# Nanobody substitutions against a DUF2190 domain-containing protein

The target is a DUF2190 domain-containing protein from Burkholderiales, or possibly one domain of it.

Target sequence: MGISSLFRGRVAEAAIAAHLILKGGVGAMSCVVAAAATDKLLGTSDELDHVTGEMVDMSVSPIASVRLGGTVVAGDPLTSDANGKAIATTTTGNRIIGFAEVGGVLNDVITYLRAPGVI

Starting nanobody (numbered sequentially, not by an antibody scheme): QWQLVESGGGLVQAGGSLRLSCTASGFTGSILVRGWYRQTAGNEREWVALILSSGKIFYADSVKGRFTISRDNAKNTVYLQMNSLKPEDTAVYYCTALTRRGKRSANVYWGQGTPVTVSS

All structures and changes in binding described here come from computation, with nothing measured.

## CDR3 around target E101

The first candidate carries N107D, at a CDR3 asparagine that only grazes target E101. It ranks level with the starting design, which remains the incumbent. The aspartate brings a negative charge close to that of target E101, but the position seems too peripheral for repulsion to matter much.

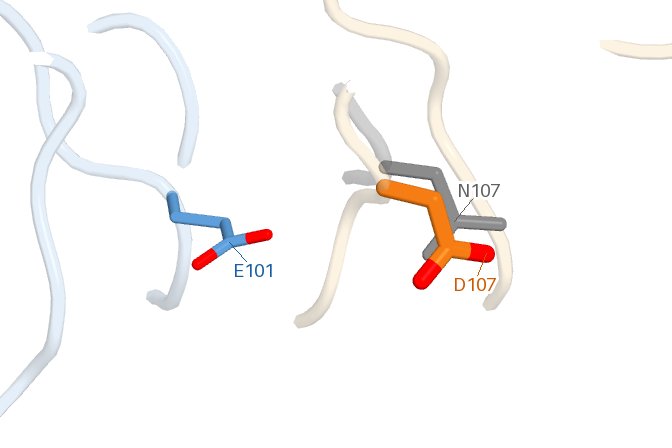
N107D beside target E101, with the old side chain in gray, the new one in orange and the target in blue. Here and below, any dashes link polar atoms that lie close in one sampled model; the text counts only contacts that most of the models share.

L98I alters a CDR3 leucine that rests against target E101. The candidate ranks worse. It cannot be placed on the target with confidence, so its contacts offer no explanation, though branching nearer the backbone may fit this site less well.

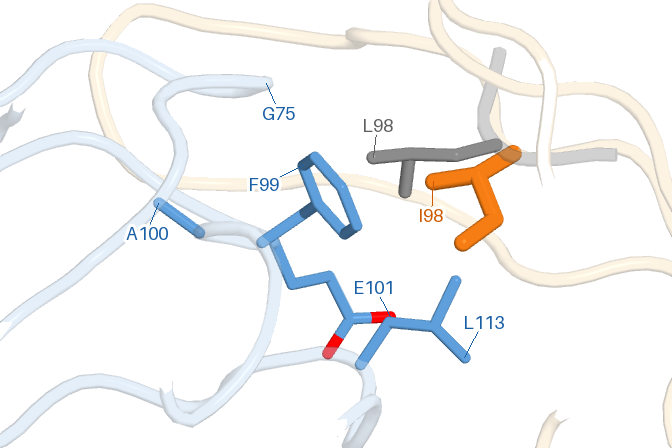
L98I laid onto the earlier design's pose, with target G75, F99, A100, E101 and L113.

A106G removes the methyl group from a CDR3 residue whose backbone hydrogen-bonds to that of target E101. It ranks far better and becomes the incumbent. Glycine makes the same bond, so no new contact accounts for the gain. Its small size and backbone freedom may let the loop lie against the target with less strain.

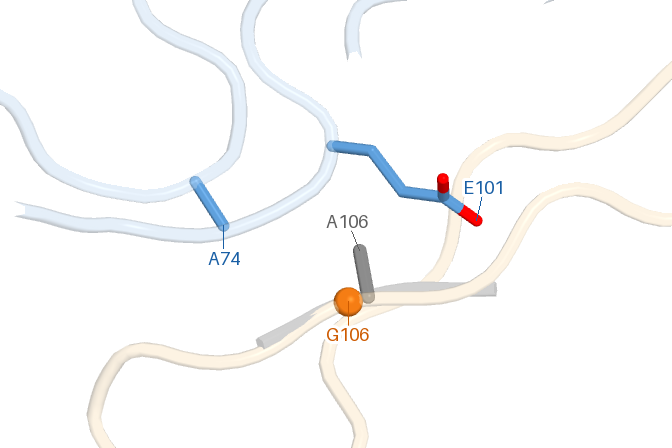
A106G with target A74 and E101.

L98F puts an aromatic ring in place of the leucine touching target E101. This candidate ranks far worse. The phenylalanine finds no lasting contact and the binder shifts, separating its L32 from target A74 and G75 and its V33 from target F99. The ring is probably too bulky for the original arrangement.

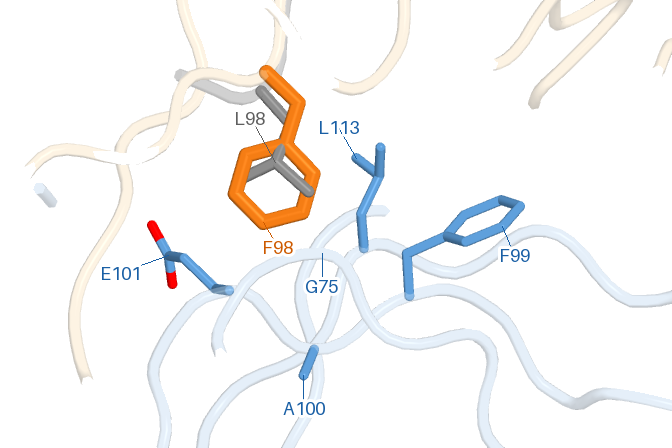
L98F with target G75, F99, A100, E101 and L113.

## CDR1 and CDR2

In CDR1, L32T shortens a side chain that lies against target A74 and G75. It ranks better and is carried forward with A106G. The threonine only brushes target G75, but CDR3 gains contacts nearby: binder R100 meets target A74, while binder K103 leans on target V73 and forms a backbone hydrogen bond with target A74. The bond between binder G106 and target E101 is lost in this model. Removing the leucine plausibly gives CDR3 access to this target loop.

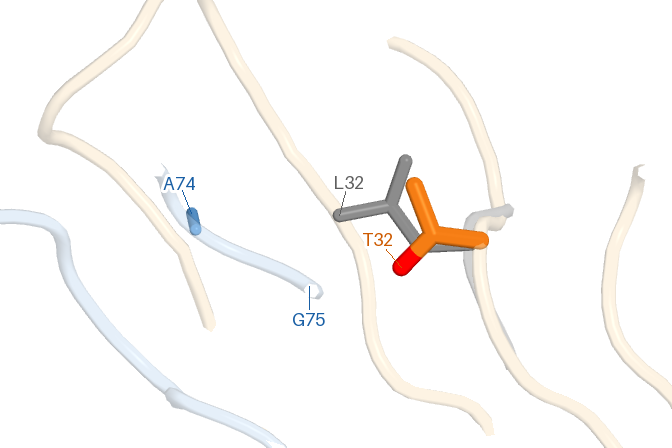
L32T with target A74 and G75.

L50Y enlarges a CDR2 leucine that sits against target F99. The result ranks far worse. In a shifted pose, the tyrosine meets target L113 and A115, and binder Y94 reaches target M1. Binder Y37 loses both target L113 and its hydrogen bond to the backbone of target R114, and binder R45 leaves target P62. Accommodating the larger ring appears to disrupt the framework's fit.

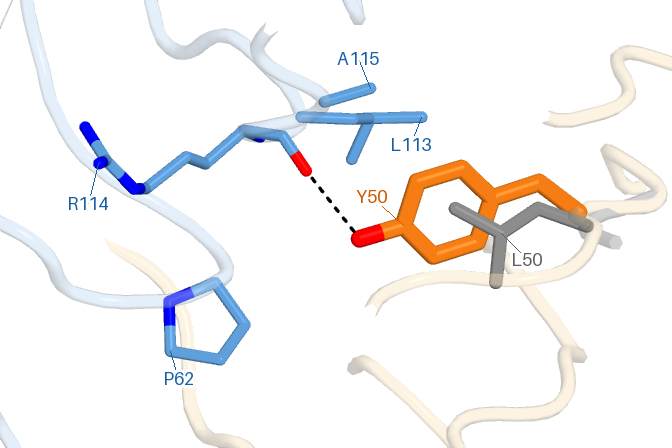
L50Y with target P62, L113, R114 and A115, the old binder laid onto the new pose.

## Side chains along CDR3

R104Q replaces an arginine that forms a salt bridge with target D108, lies against target G103 and hydrogen-bonds to that glycine backbone to backbone. It ranks far worse than the incumbent. Glutamine keeps both interactions with target G103 but, being neutral, cannot form the salt bridge. This points to the charge pair as the arginine's main contribution.

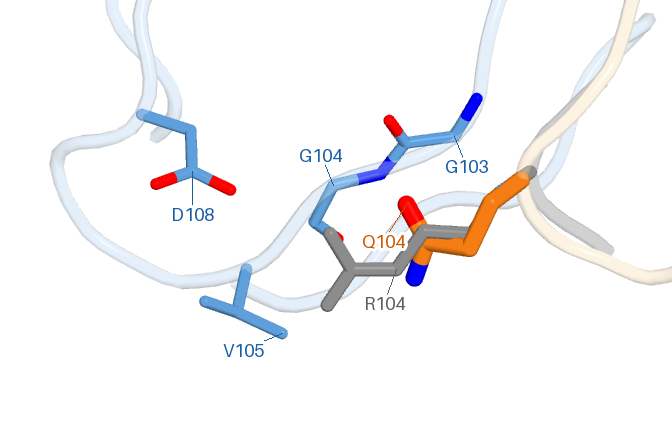
R104Q with target G103, G104, V105 and D108.

L98F comes up again, now alongside binder T32, with the leucine still touching target E101. Once more it ranks far worse. This time the ring reaches target G75, F99 and L113, and the shifted binder brings N43, E46 and W47 to target S4, P62 and R114, respectively. However, binder Y37 and R45 both leave target P62, and Y37 loses its hydrogen bond to target R114. The new contacts apparently do not repay the displaced ones.

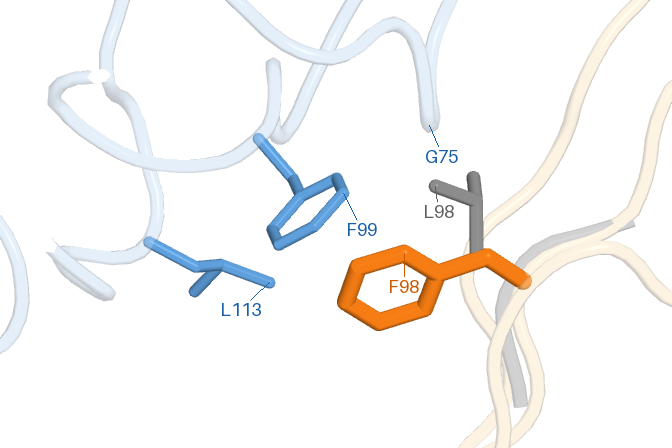
L98F with target G75, F99 and L113, the old binder laid onto the new pose.

R100F exchanges the arginine lying along target V73 and A74 for an aromatic residue. The candidate ranks far worse. No reliable placement emerges, so the cause is uncertain. Although these target residues are nonpolar, a rigid ring may be a poor substitute for a flexible chain that can cover them while leaving its charged tip in water.

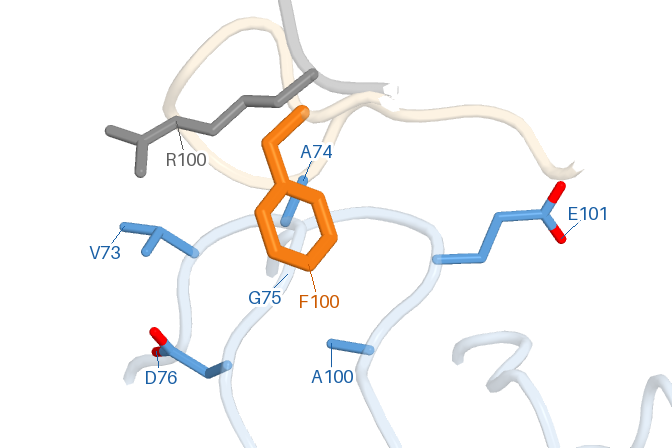
R100F laid onto the earlier design's pose, with target V73, A74, G75, D76, A100 and E101.

S105K lengthens a residue that has only glancing contact with target A74 and E101. The ranking is essentially unchanged, and serine stays. Lysine skims the same two residues without forming a salt bridge to the glutamate, which suggests that its charge points toward solvent.

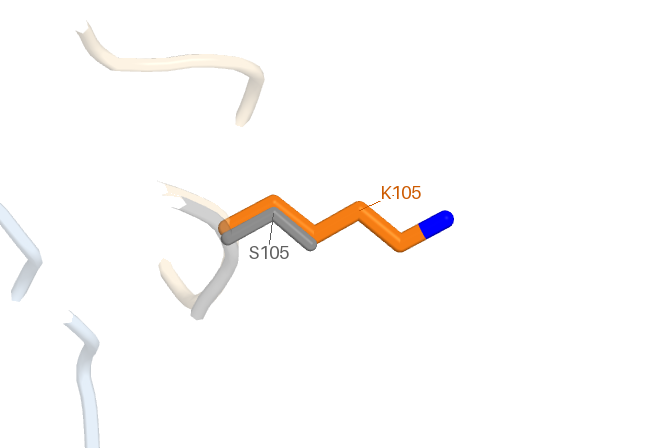
S105K, with no target residue near enough to be drawn.

V108K introduces a charge where valine nestles among target I63, E101 and L113 and hydrogen-bonds through its backbone to that glutamate. It ranks far worse. The binder adopts a different pose, with the lysine against target P62. Despite the nearby acid, the valine's site is largely hydrophobic and probably cannot house a long, charged side chain.

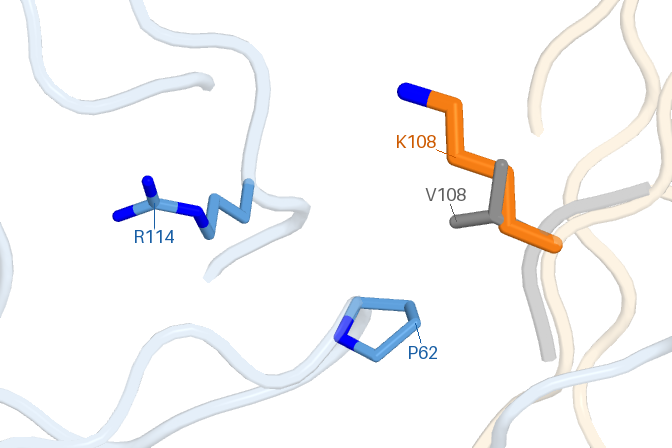
V108K with target P62 and R114, the old binder laid onto the new pose.

L98Y swaps the leucine beside target E101 for tyrosine. This too ranks far worse. The tyrosine lands on target I63 as the pose shifts, binder Y37 loses target L113 and the bond to target R114, and binder R45 parts from target P62. Taken with the isoleucine and phenylalanine results, this suggests that the position depends on leucine's particular shape.

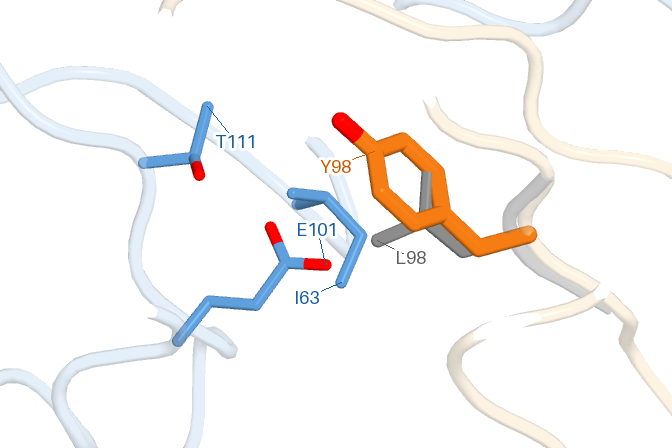
L98Y with target I63, E101 and T111, the old binder laid onto the new pose.

## The CDR2 edge and the CDR3 backbone

K56I replaces a CDR2 lysine that touches target I119. The candidate ranks about even with the incumbent and is not kept. Isoleucine holds no consistent contact with the target, while binder F58 picks up target I96. Either the lysine contributes little or the new contact offsets its loss.

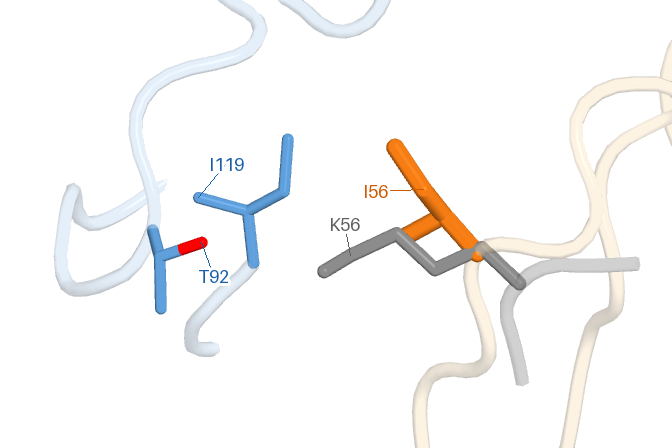
K56I with target T92 and I119.

G106L adds a branched side chain where glycine lightly touches target A74, E101 and V102. It ranks far worse. The leucine contacts target I63 and E101, but with the binder in a different pose. There is probably no room for it along the path that the loop takes with glycine.

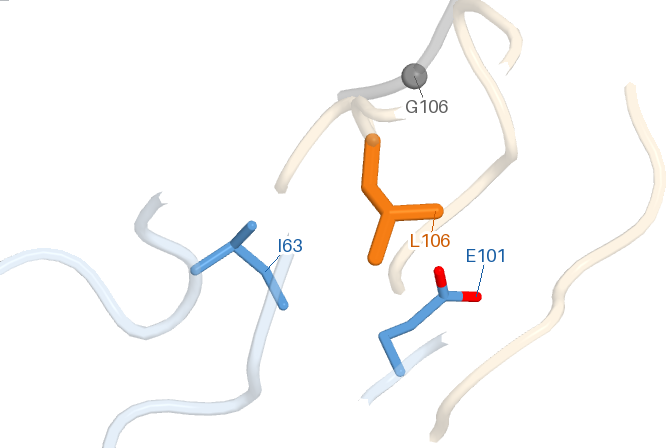
G106L with target I63 and E101, the old binder laid onto the new pose.

F58L trims a CDR2 side chain that covers target F99, V118 and I119. It ranks better, joining A106G and L32T in the incumbent. Leucine retains target F99 and I119 and gives up V118, so the contacts alone do not explain the gain. A smaller, more flexible hydrophobic residue may settle more easily onto this patch.

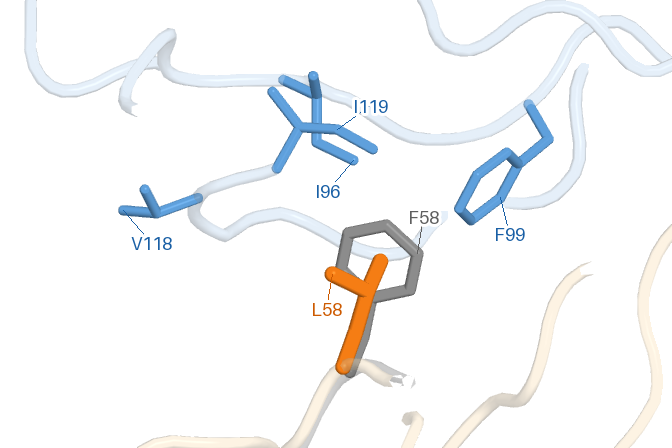
F58L with target I96, F99, V118 and I119.

## CDR1 and CDR3 near target G75

T32E places an acid at the CDR1 position where threonine just reaches target G75. The two rank about the same, so threonine stays. Glutamate makes fuller contact with target G75, and binder L98 trades target E101 for F99 and L113. Two quite different polar residues serve equally here, suggesting that the earlier gain owes more to removing leucine than to adding threonine.

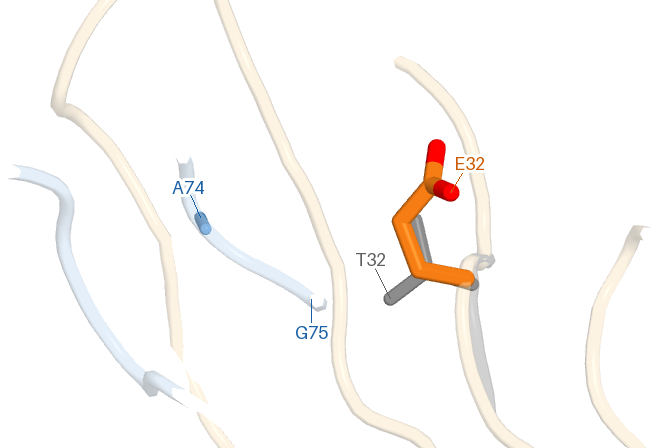
T32E with target A74 and G75.

G106A restores the starting alanine at a glycine that, in the present incumbent, again shares a backbone hydrogen bond with target E101. The reversion ranks far worse. Alanine keeps the bond and also presses against target E101, and binder E44 gains target L6. However, binder L58 loses target F99, binder L98 loses target E101, and the salt bridge from binder R104 to target D108 breaks. Even a methyl group here seems enough to unsettle contacts across the interface.

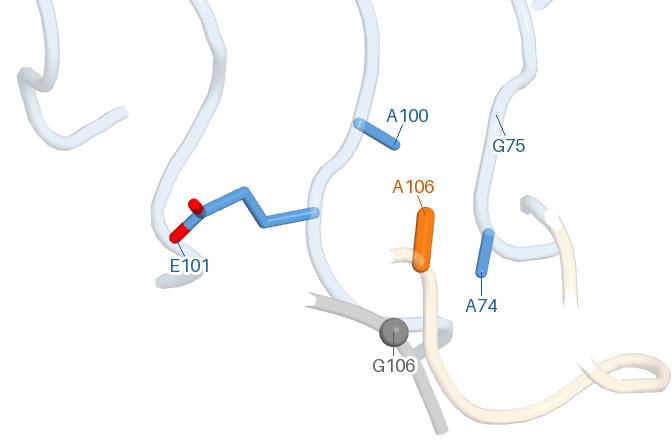
G106A with target A74, G75, A100 and E101.

## CDR2 near target F99 and I119

L50G removes the side chain that rests on target F99. It ranks worse. Glycine makes no stable contact, while binder W47 moves onto target F99 and binder L58 adds target I96 and V118. Hydrogen bonds are lost between binder W47 and the backbone of target P116, and between the backbone of binder V108 and target E101. The neighbors seem to fill the gap at the expense of these bonds, so leucine looks well sized between glycine and tyrosine.

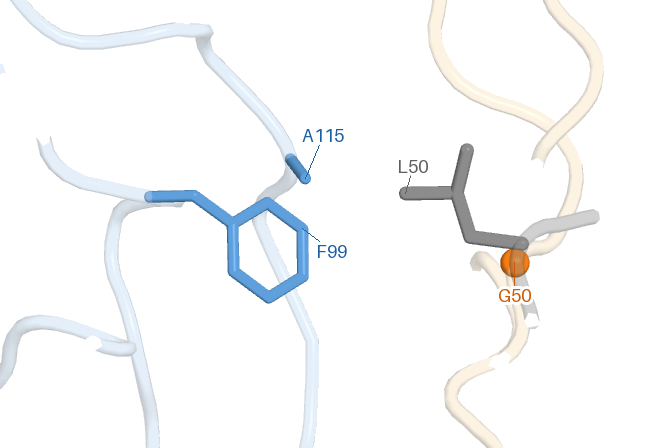
L50G with target F99 and A115.

K56R keeps the positive charge of a lysine that now hydrogen-bonds to target T92 and touches target I119. The ranking hardly moves, and lysine is retained. Arginine preserves both interactions and adds a hydrogen bond to the backbone of target T90. At what is probably an exposed edge, that bond may do little more than replace one with water.

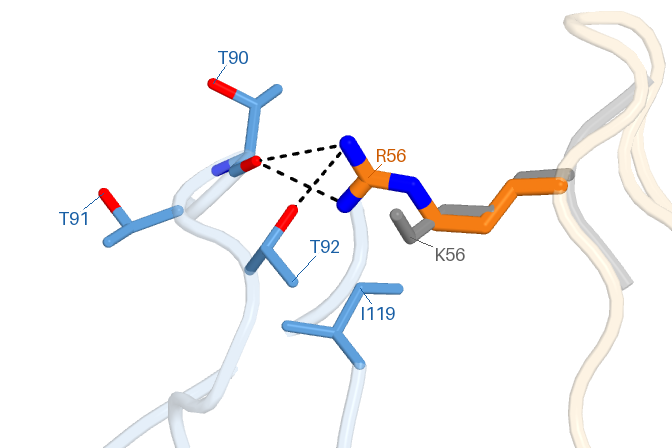
K56R with target T90, T91, T92 and I119.

## The whole interface

The best design overall is L32T+F58L+A106G. It ranks far better than the start, and its interface is predicted with confidence.

Final sequence: QWQLVESGGGLVQAGGSLRLSCTASGFTGSITVRGWYRQTAGNEREWVALILSSGKILYADSVKGRFTISRDNAKNTVYLQMNSLKPEDTAVYYCTALTRRGKRSGNVYWGQGTPVTVSS

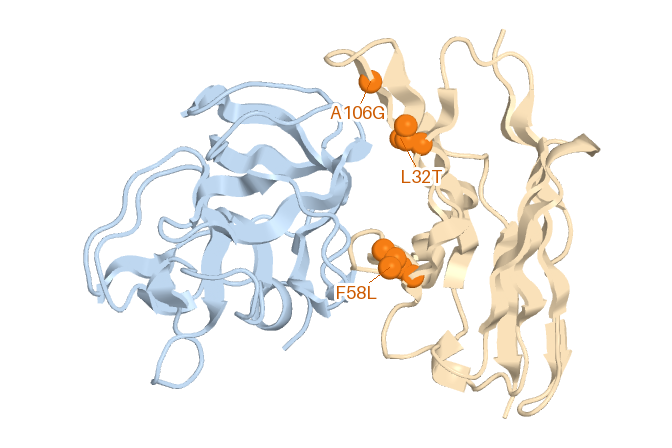
The final complex, with the target in pale blue, the binder in pale orange and the substitutions L32T+F58L+A106G as orange spheres.

The predictions favor a binder that covers the target's hydrophobic strands with moderately sized nonpolar side chains. Binder V33, L50, L52 and L58 gather around target F99, and binder V108 sits against target I63 and L113. Leucine is preferred over every alternative tried at binder positions 50, 58 and 98. The framework extends this surface: binder Y37, E44, R45 and W110 meet target P62, while binder Y37 and W47 hydrogen-bond to the backbones of target R114 and P116. These framework residues are not substituted here, but several poorly ranked candidates lose some of their contacts.

In CDR3, the predictions favor glycine at 106 beside target E101, arginine at 104 to pair with target D108, and arginine over phenylalanine at 100, which joins binder K103 against target V73 and A74. Nearby in CDR1, a polar residue at 32 is preferred to leucine. Binder positions 56, 105 and 107 tolerate the substitutions tried without benefiting from them.

For predicted binding, the changes to avoid in the binder are aromatic rings at 50, 98 or 100, isoleucine at 98, an empty space at 50, a side chain at 106, lysine at 108 and loss of the positive charge at 104.